# Mutating a minibinder against phosphoglucomutase

The binder covers a stretch of phosphoglucomutase's beta sheet and the neighboring helices and loops, a surface that mixes aromatic, aliphatic and charged side chains. Nothing here is assayed: all structures and effects on binding are model predictions.

Target sequence: MLAAEACIAYGERGMTLADALEEIYETYGYFSESVKSYTLEGKEGMEQIAGCMQKLRMAPPEAFAAILVDEYEDYLSGERTHRGGEKSALALPKNDTLRWLLADESWIVIRPSGTEPKLKLYIGARAKTKAELDATLRQLMQDVDARLKGYLA

Starting binder, 93 residues: GLTIIVQVVDEDGRLRAALRDVRVSVDDRGRVRVEIDGKTLEAPAEIRSVPPGRPSRPFPQPLSDDIMVVVRIRRDPNGDPTVIVRIIVDDDD

The predicted pose of the binder on its target:
Amino acid sequence: MLAAEACIAYGERGMTLADALEEIYETYGYFSESVKSYTLEGKEGMEQIAGCMQKLRMAPPEAFAAILVDEYEDYLSGERTHRGGEKSALALPKNDTLRWLLADESWIVIRPSGTEPKLKLYIGARAKTKAELDATLRQLMQDVDARLKGYLA
Amino acid sequence: GLTIIVQVVDEDGRLRAALRDVRVSVDDRGRVRVEIDGKTLEAPAEIRSVPPGRPSRPFPQPLSDDIMVVVRIRRDPNGDPTVIVRIIVDDDD
Repeated sequence: MLAAEACIAYGERGMTLADALEEIYETYGYFSESVKSYTLEGKEGMEQIAGCMQKLRMAPPEAFAAILVDEYEDYLSGERTHRGGEKSALALPKNDTLRWLLADESWIVIRPSGTEPKLKLYIGARAKTKAELDATLRQLMQDVDARLKGYLA
Repeated sequence: GLTIIVQVVDEDGRLRAALRDVRVSVDDRGRVRVEIDGKTLEAPAEIRSVPPGRPSRPFPQPLSDDIMVVVRIRRDPNGDPTVIVRIIVDDDD
């Protein structure tokens, strides 16, 4: 399915694309995502990024913006850690990616770019209202960004 | 029936960014597969393994440097399943 299916649905009811999107959110919950890249330089930048990933792995956060982590996944080790310490194996191919699934269905993915000295941060959230969603995304971004800037320095 | 909702969004979660070759399919076992520009990923959960009444947990997975895919599966207690696929395009080049 493409964005075209959403356009077809809104066209049949005299709705704009924005109205059709809002109807989906009201039906299935509001969810949105935010992305930030941290671009460094050269081999020194690559080492700063590797150090950042190591620091996150050595002490993975148990909460972000006061929202508890339900699962922490390290795709390089292939291990999922549940809240409380229970571990299980990941079935996905190994790569240098860290993922946190939070108690409110928010999530955080942090990974280096393949060949550039760039670290990518993805944050997603879900809430019952747009206002709650926007606040959650802002709070999560603020928390994670501060941590990453500290580790990259 | 099965409903599949696909949304392509930008870095701020706003609906946009046309991807020319997006295909979402569900196999005989209820496994969701997403293909974008010849690259594929497979959601770890099958539709029939998702309990009725609660949505599945999100499955965010990078497909490429510029594309993140998040799959959610929801089953009504008495109704058909819905697969929601969010495709985040991170065009910063």

Each mutant is built on and compared with the template, meaning the best design so far. Residues belong to the binder unless marked as the target's.

## L15M

Loop residue L15 rests against target L17. With L15M, predicted binding is about flat versus the template. Methionine keeps the same contact, so either greasy side chain seems to serve. The template keeps leucine.

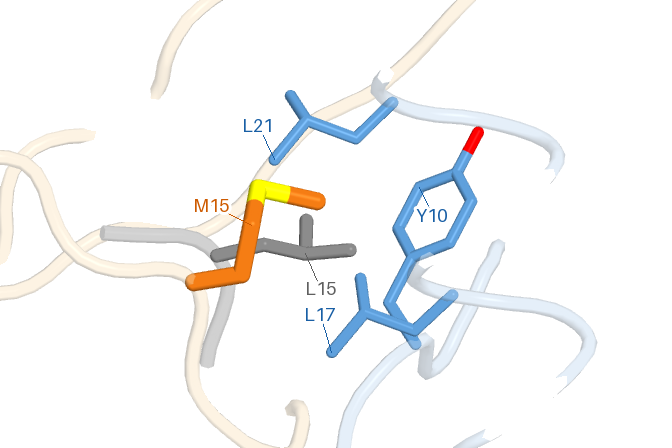
L15M near target Y10, L17 and L21, with the old side chain gray, the new one orange and target residues blue. The close-ups each come from a single predicted structure, whose polar contacts are dashed; the text counts only contacts that most of the models share.

## M68K

Strand residue M68 lies against target V109 and Y122. In this model, M68K appears to leave the binder far worse at binding, and it is dropped. No reliable bound arrangement emerges, plausibly because burying a charge on this hydrophobic patch is costly.

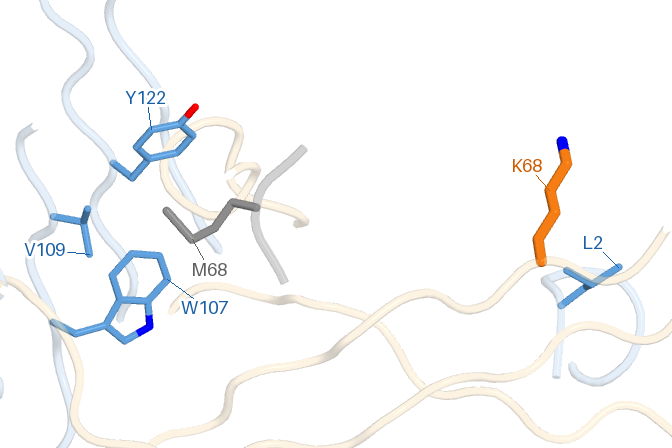
M68K laid onto the template's pose, with target L2, W107, V109 and Y122.

## G13N+D92E

Both sit in loops: G13 grazes target Y25, S32 and E33, while D92 hydrogen-bonds to target S37 and pairs with target K118. The mutant is predicted to bind much like the template, which stays. N13 gains a hydrogen bond to target S32, and E92 keeps its hydrogen bond but loses the salt bridge. These changes may cancel, or each may matter little.

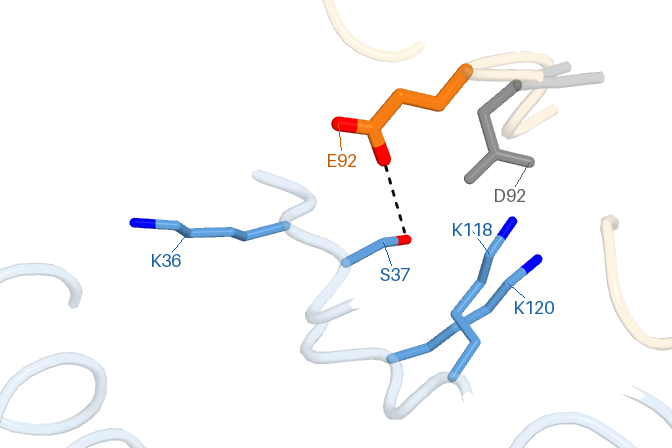
D92E with target K36, S37, K118 and K120.

## M68F+R74F

M68 contacts target V109 and Y122. On the same strand, R74 touches target Y28 and sits near the like-charged target R126. This variant is expected to gain affinity, and it becomes the template.

F68 adds target W107 to its contacts, and F74 meets target I24 and Y28. The pose shifts, pairing R54 with target E105 and separating D66 from target K120. Fuller aromatic packing and less repulsion at position 74 could both help, but neither mutation is tested alone.

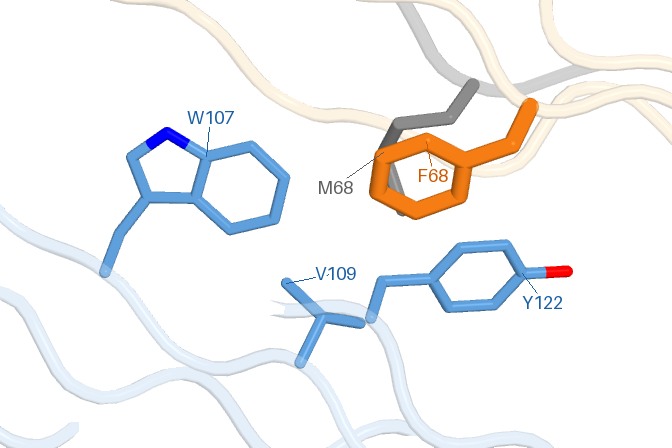
M68F with target W107, V109 and Y122.

## R72V

Strand residue R72 leans on target F31. Modelled binding under R72V is severely impaired, so arginine stays. The model cannot place the mutant with confidence. Perhaps valine is too short to cover the ring as arginine's long side chain does.

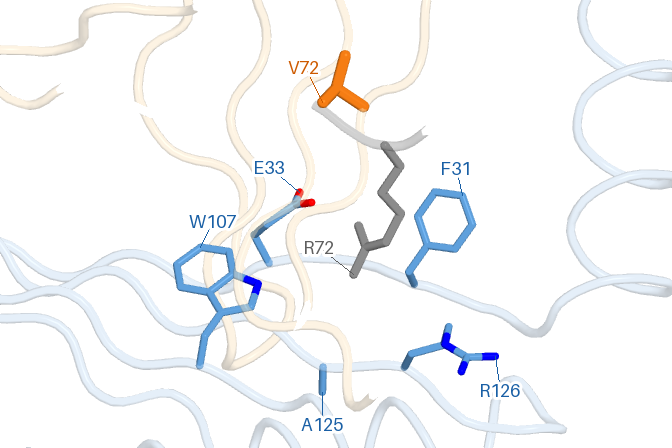
R72V laid onto the template's pose, with target F31, E33, W107, A125 and R126.

## I84V

Strand residue I84 touches target I24 and F31. Relative to the template, I84V makes a better predicted binder and is carried forward. Valine contacts target L21 and F31, while V70 and R86 gain packing against target E33. Removing one carbon may let the surfaces settle closer.

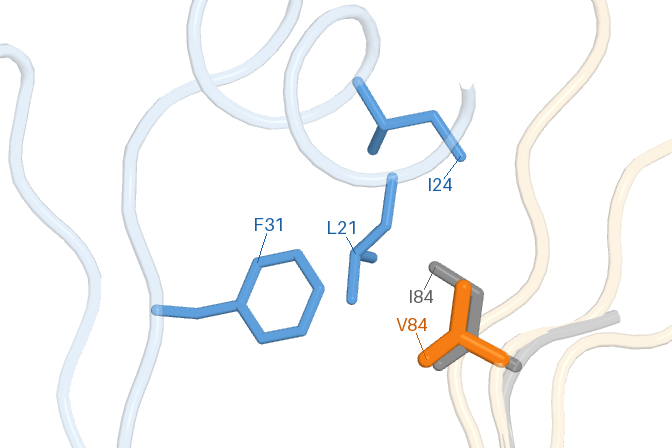
I84V with target L21, I24 and F31.

## L2I+D76W

Loop residue L2 has no consistent partner, and strand residue D76 only brushes target Y28. Computed binding with L2I+D76W is roughly level, and neither is kept. I2 scarcely reaches the target, but W76 spreads over target E23, I24, T27 and Y28, as T82 loses target I24. Extra contact here apparently brings no net benefit.

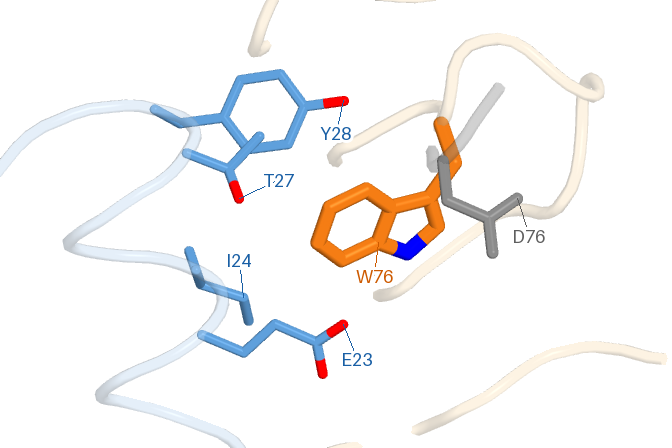
D76W with target E23, I24, T27 and Y28.

## D65F+I88L

Loop residue D65 forms a salt bridge with target R111 and hydrogen bonds with target S113, G114 and T115. Strand residue I88 touches target E33 and V35. In the model, the pair appears to leave the binder worse at binding, and it is discarded.

F65 lies against target P112, S113, K118 and K120, L88 loses target V35, and D92 parts from target K118. A bulky ring may fit this polar loop poorly, or leucine's shape may be responsible.

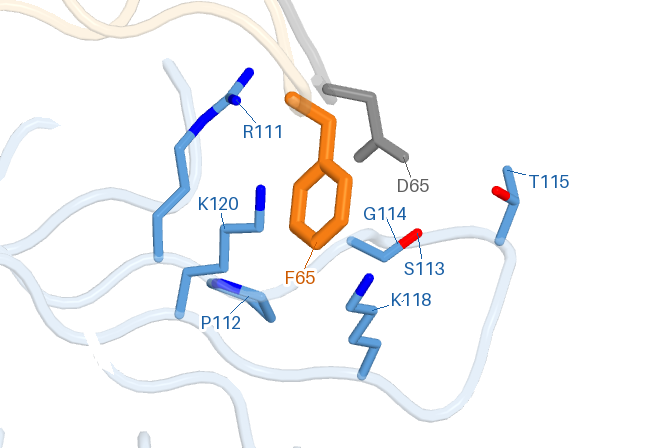
D65F with target R111, P112, S113, K118 and K120.

## I5L+Q61M

Both are strand positions: I5 touches target L21, and Q61 skims target Y75, L92 and R99. This mutant is predicted to bind more tightly and takes over as template. L5 meets target helix residues L17 and A20, M61 settles on target Y75, and F59 gains target R99. Better hydrophobic fit at either site could explain the gain.

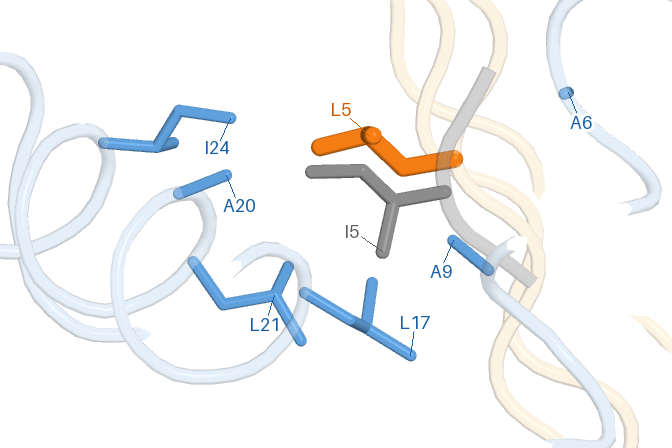
I5L with target A6, A9, L17, A20, L21 and I24.

## E11Y+V70W

Loop residue E11 touches target V35 and pairs with target K120, while strand residue V70 contacts target E33 and W107. The variant is expected to lose a great deal of affinity and is set aside.

Y11 trades the salt bridge for a hydrogen bond to the backbone of target S37. W70 contacts target F31 and W107, and R72 replaces R54 as the partner of target E105. Crowding by tryptophan, the charge lost at position 11, or both may be responsible.

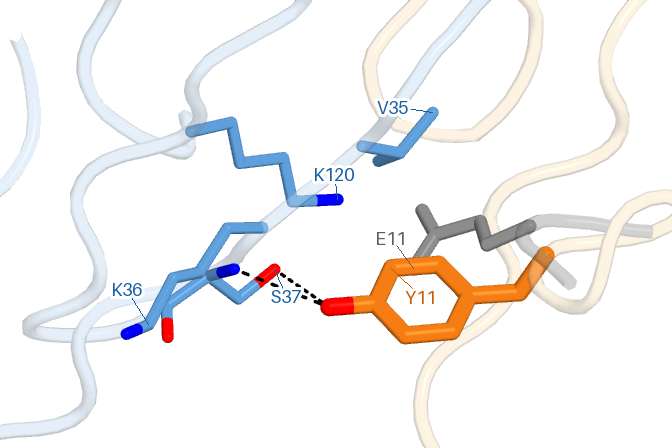
E11Y with target V35, K36, S37 and K120.

## V24F+F68S

Strand residue V24 makes no lasting contact, whereas F68 covers target W107, V109 and Y122. Predicted binding under V24F+F68S is impaired, so the template stands. The pose shifts, and S68 retains only target Y122, now with a hydrogen bond. Lost hydrophobic coverage is the likelier cause, although F24, which hardly meets the target, could affect the fold.

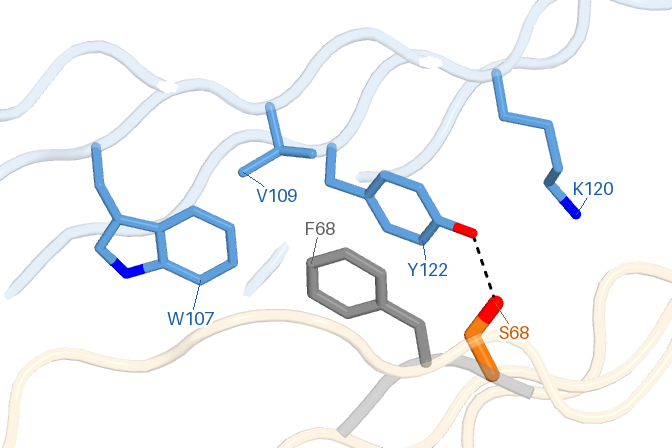
F68S with target W107, V109, K120 and Y122.

## D66E+V84T

Loop residue D66 grazes target R111, and V84 touches target L21 and F31. The pair makes a roughly equivalent binder in the model and is not adopted. E66 remains peripheral, and T84 holds target F31 but loses target L21. Threonine's valine-like shape suggests that size matters more here than strict hydrophobicity.

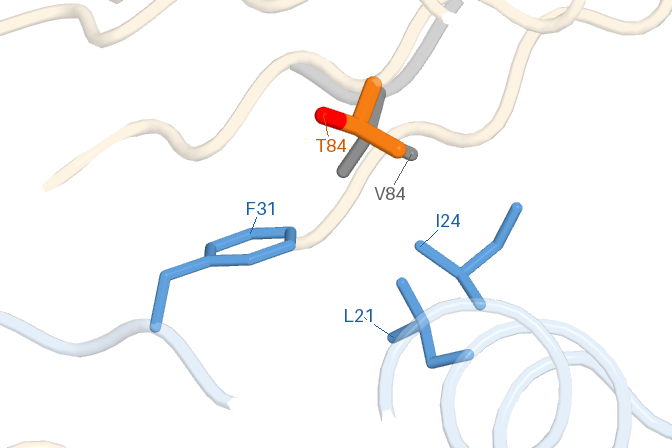
V84T with target L21, I24 and F31.

## L19I+D65A

Loop residue L19 has no regular target partner, while D65 bonds to target R111, S113, G114 and T115. With L19I+D65A, predicted binding is essentially flat, and the template is unchanged.

I19 adds no contact, and A65 keeps only the backbone hydrogen bond to target R111. The aspartate's polar network therefore looks dispensable, which points to phenylalanine's bulk or the leucine as the trouble in D65F+I88L.

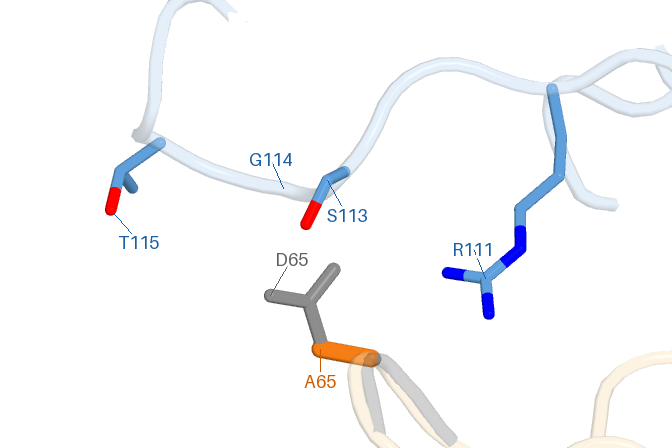
D65A with target R111, S113, G114 and T115.

## I4N+F59I

On separate strands, I4 touches target A6, and F59 lies against target L92 and R99. In this model, the mutations appear to leave the binder much worse at binding, and both are dropped. N4 barely reaches the target, I59 has no stable contact, and nearby M61 and P62 lose target Y75 and T97, respectively. Two hydrophobic footholds seem to weaken, though their shares cannot be separated.

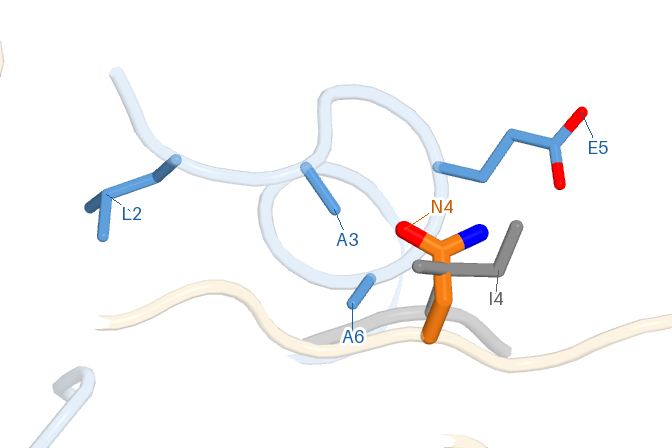
I4N with target L2, A3, E5 and A6.

## I47L

Loop residue I47 makes no persistent target contact. The I47L mutant is predicted to bind about like the template and is not retained. Leucine also stays clear of the target, which probably explains the result.

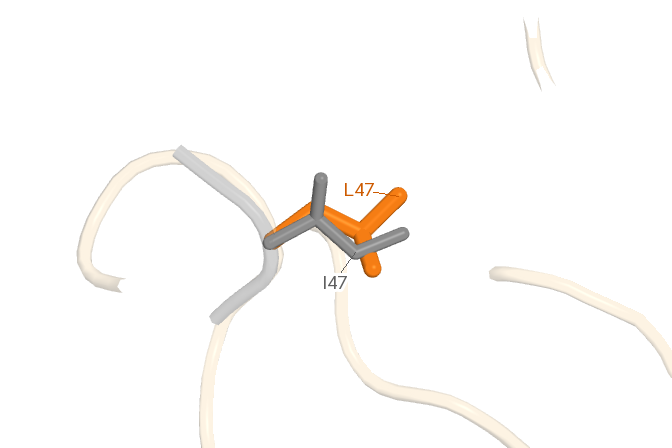
I47L, with no target residue close enough to draw.

## What this target wants

The best design carries I5L+Q61M+M68F+R74F+I84V. It is predicted to bind far better than the start, with a confidently modelled interface.

Final sequence: GLTILVQVVDEDGRLRAALRDVRVSVDDRGRVRVEIDGKTLEAPAEIRSVPPGRPSRPFPMPLSDDIFVVVRIFRDPNGDPTVVVRIIVDDDD

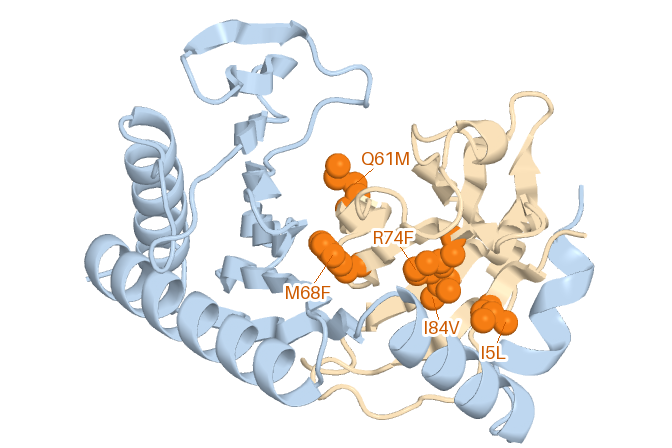
The final complex, with the target pale blue, the binder pale orange and side chains that differ from the start as orange spheres.

The predictions favor a large hydrophobic residue at binder position 68, over target W107, V109 and Y122, together with an aromatic at 74, against target I24, Y28 and F31. Beside target F31, they favor the long arginine at 72 and a small branched residue at 84. Hydrophobic I4 and L5 on the target's helices, and F59 and M61 near target L92 and Y75, also look useful, although that evidence comes from paired mutations.

The models argue against lysine at 68 and valine at 72. Less certainly, they disfavor serine at 68 and bulky rings at 65 or 70, and support keeping E11 and I88. The D65 side chain and the D92 salt bridge appear negotiable, and conservative swaps away from the interface offer no predicted gain.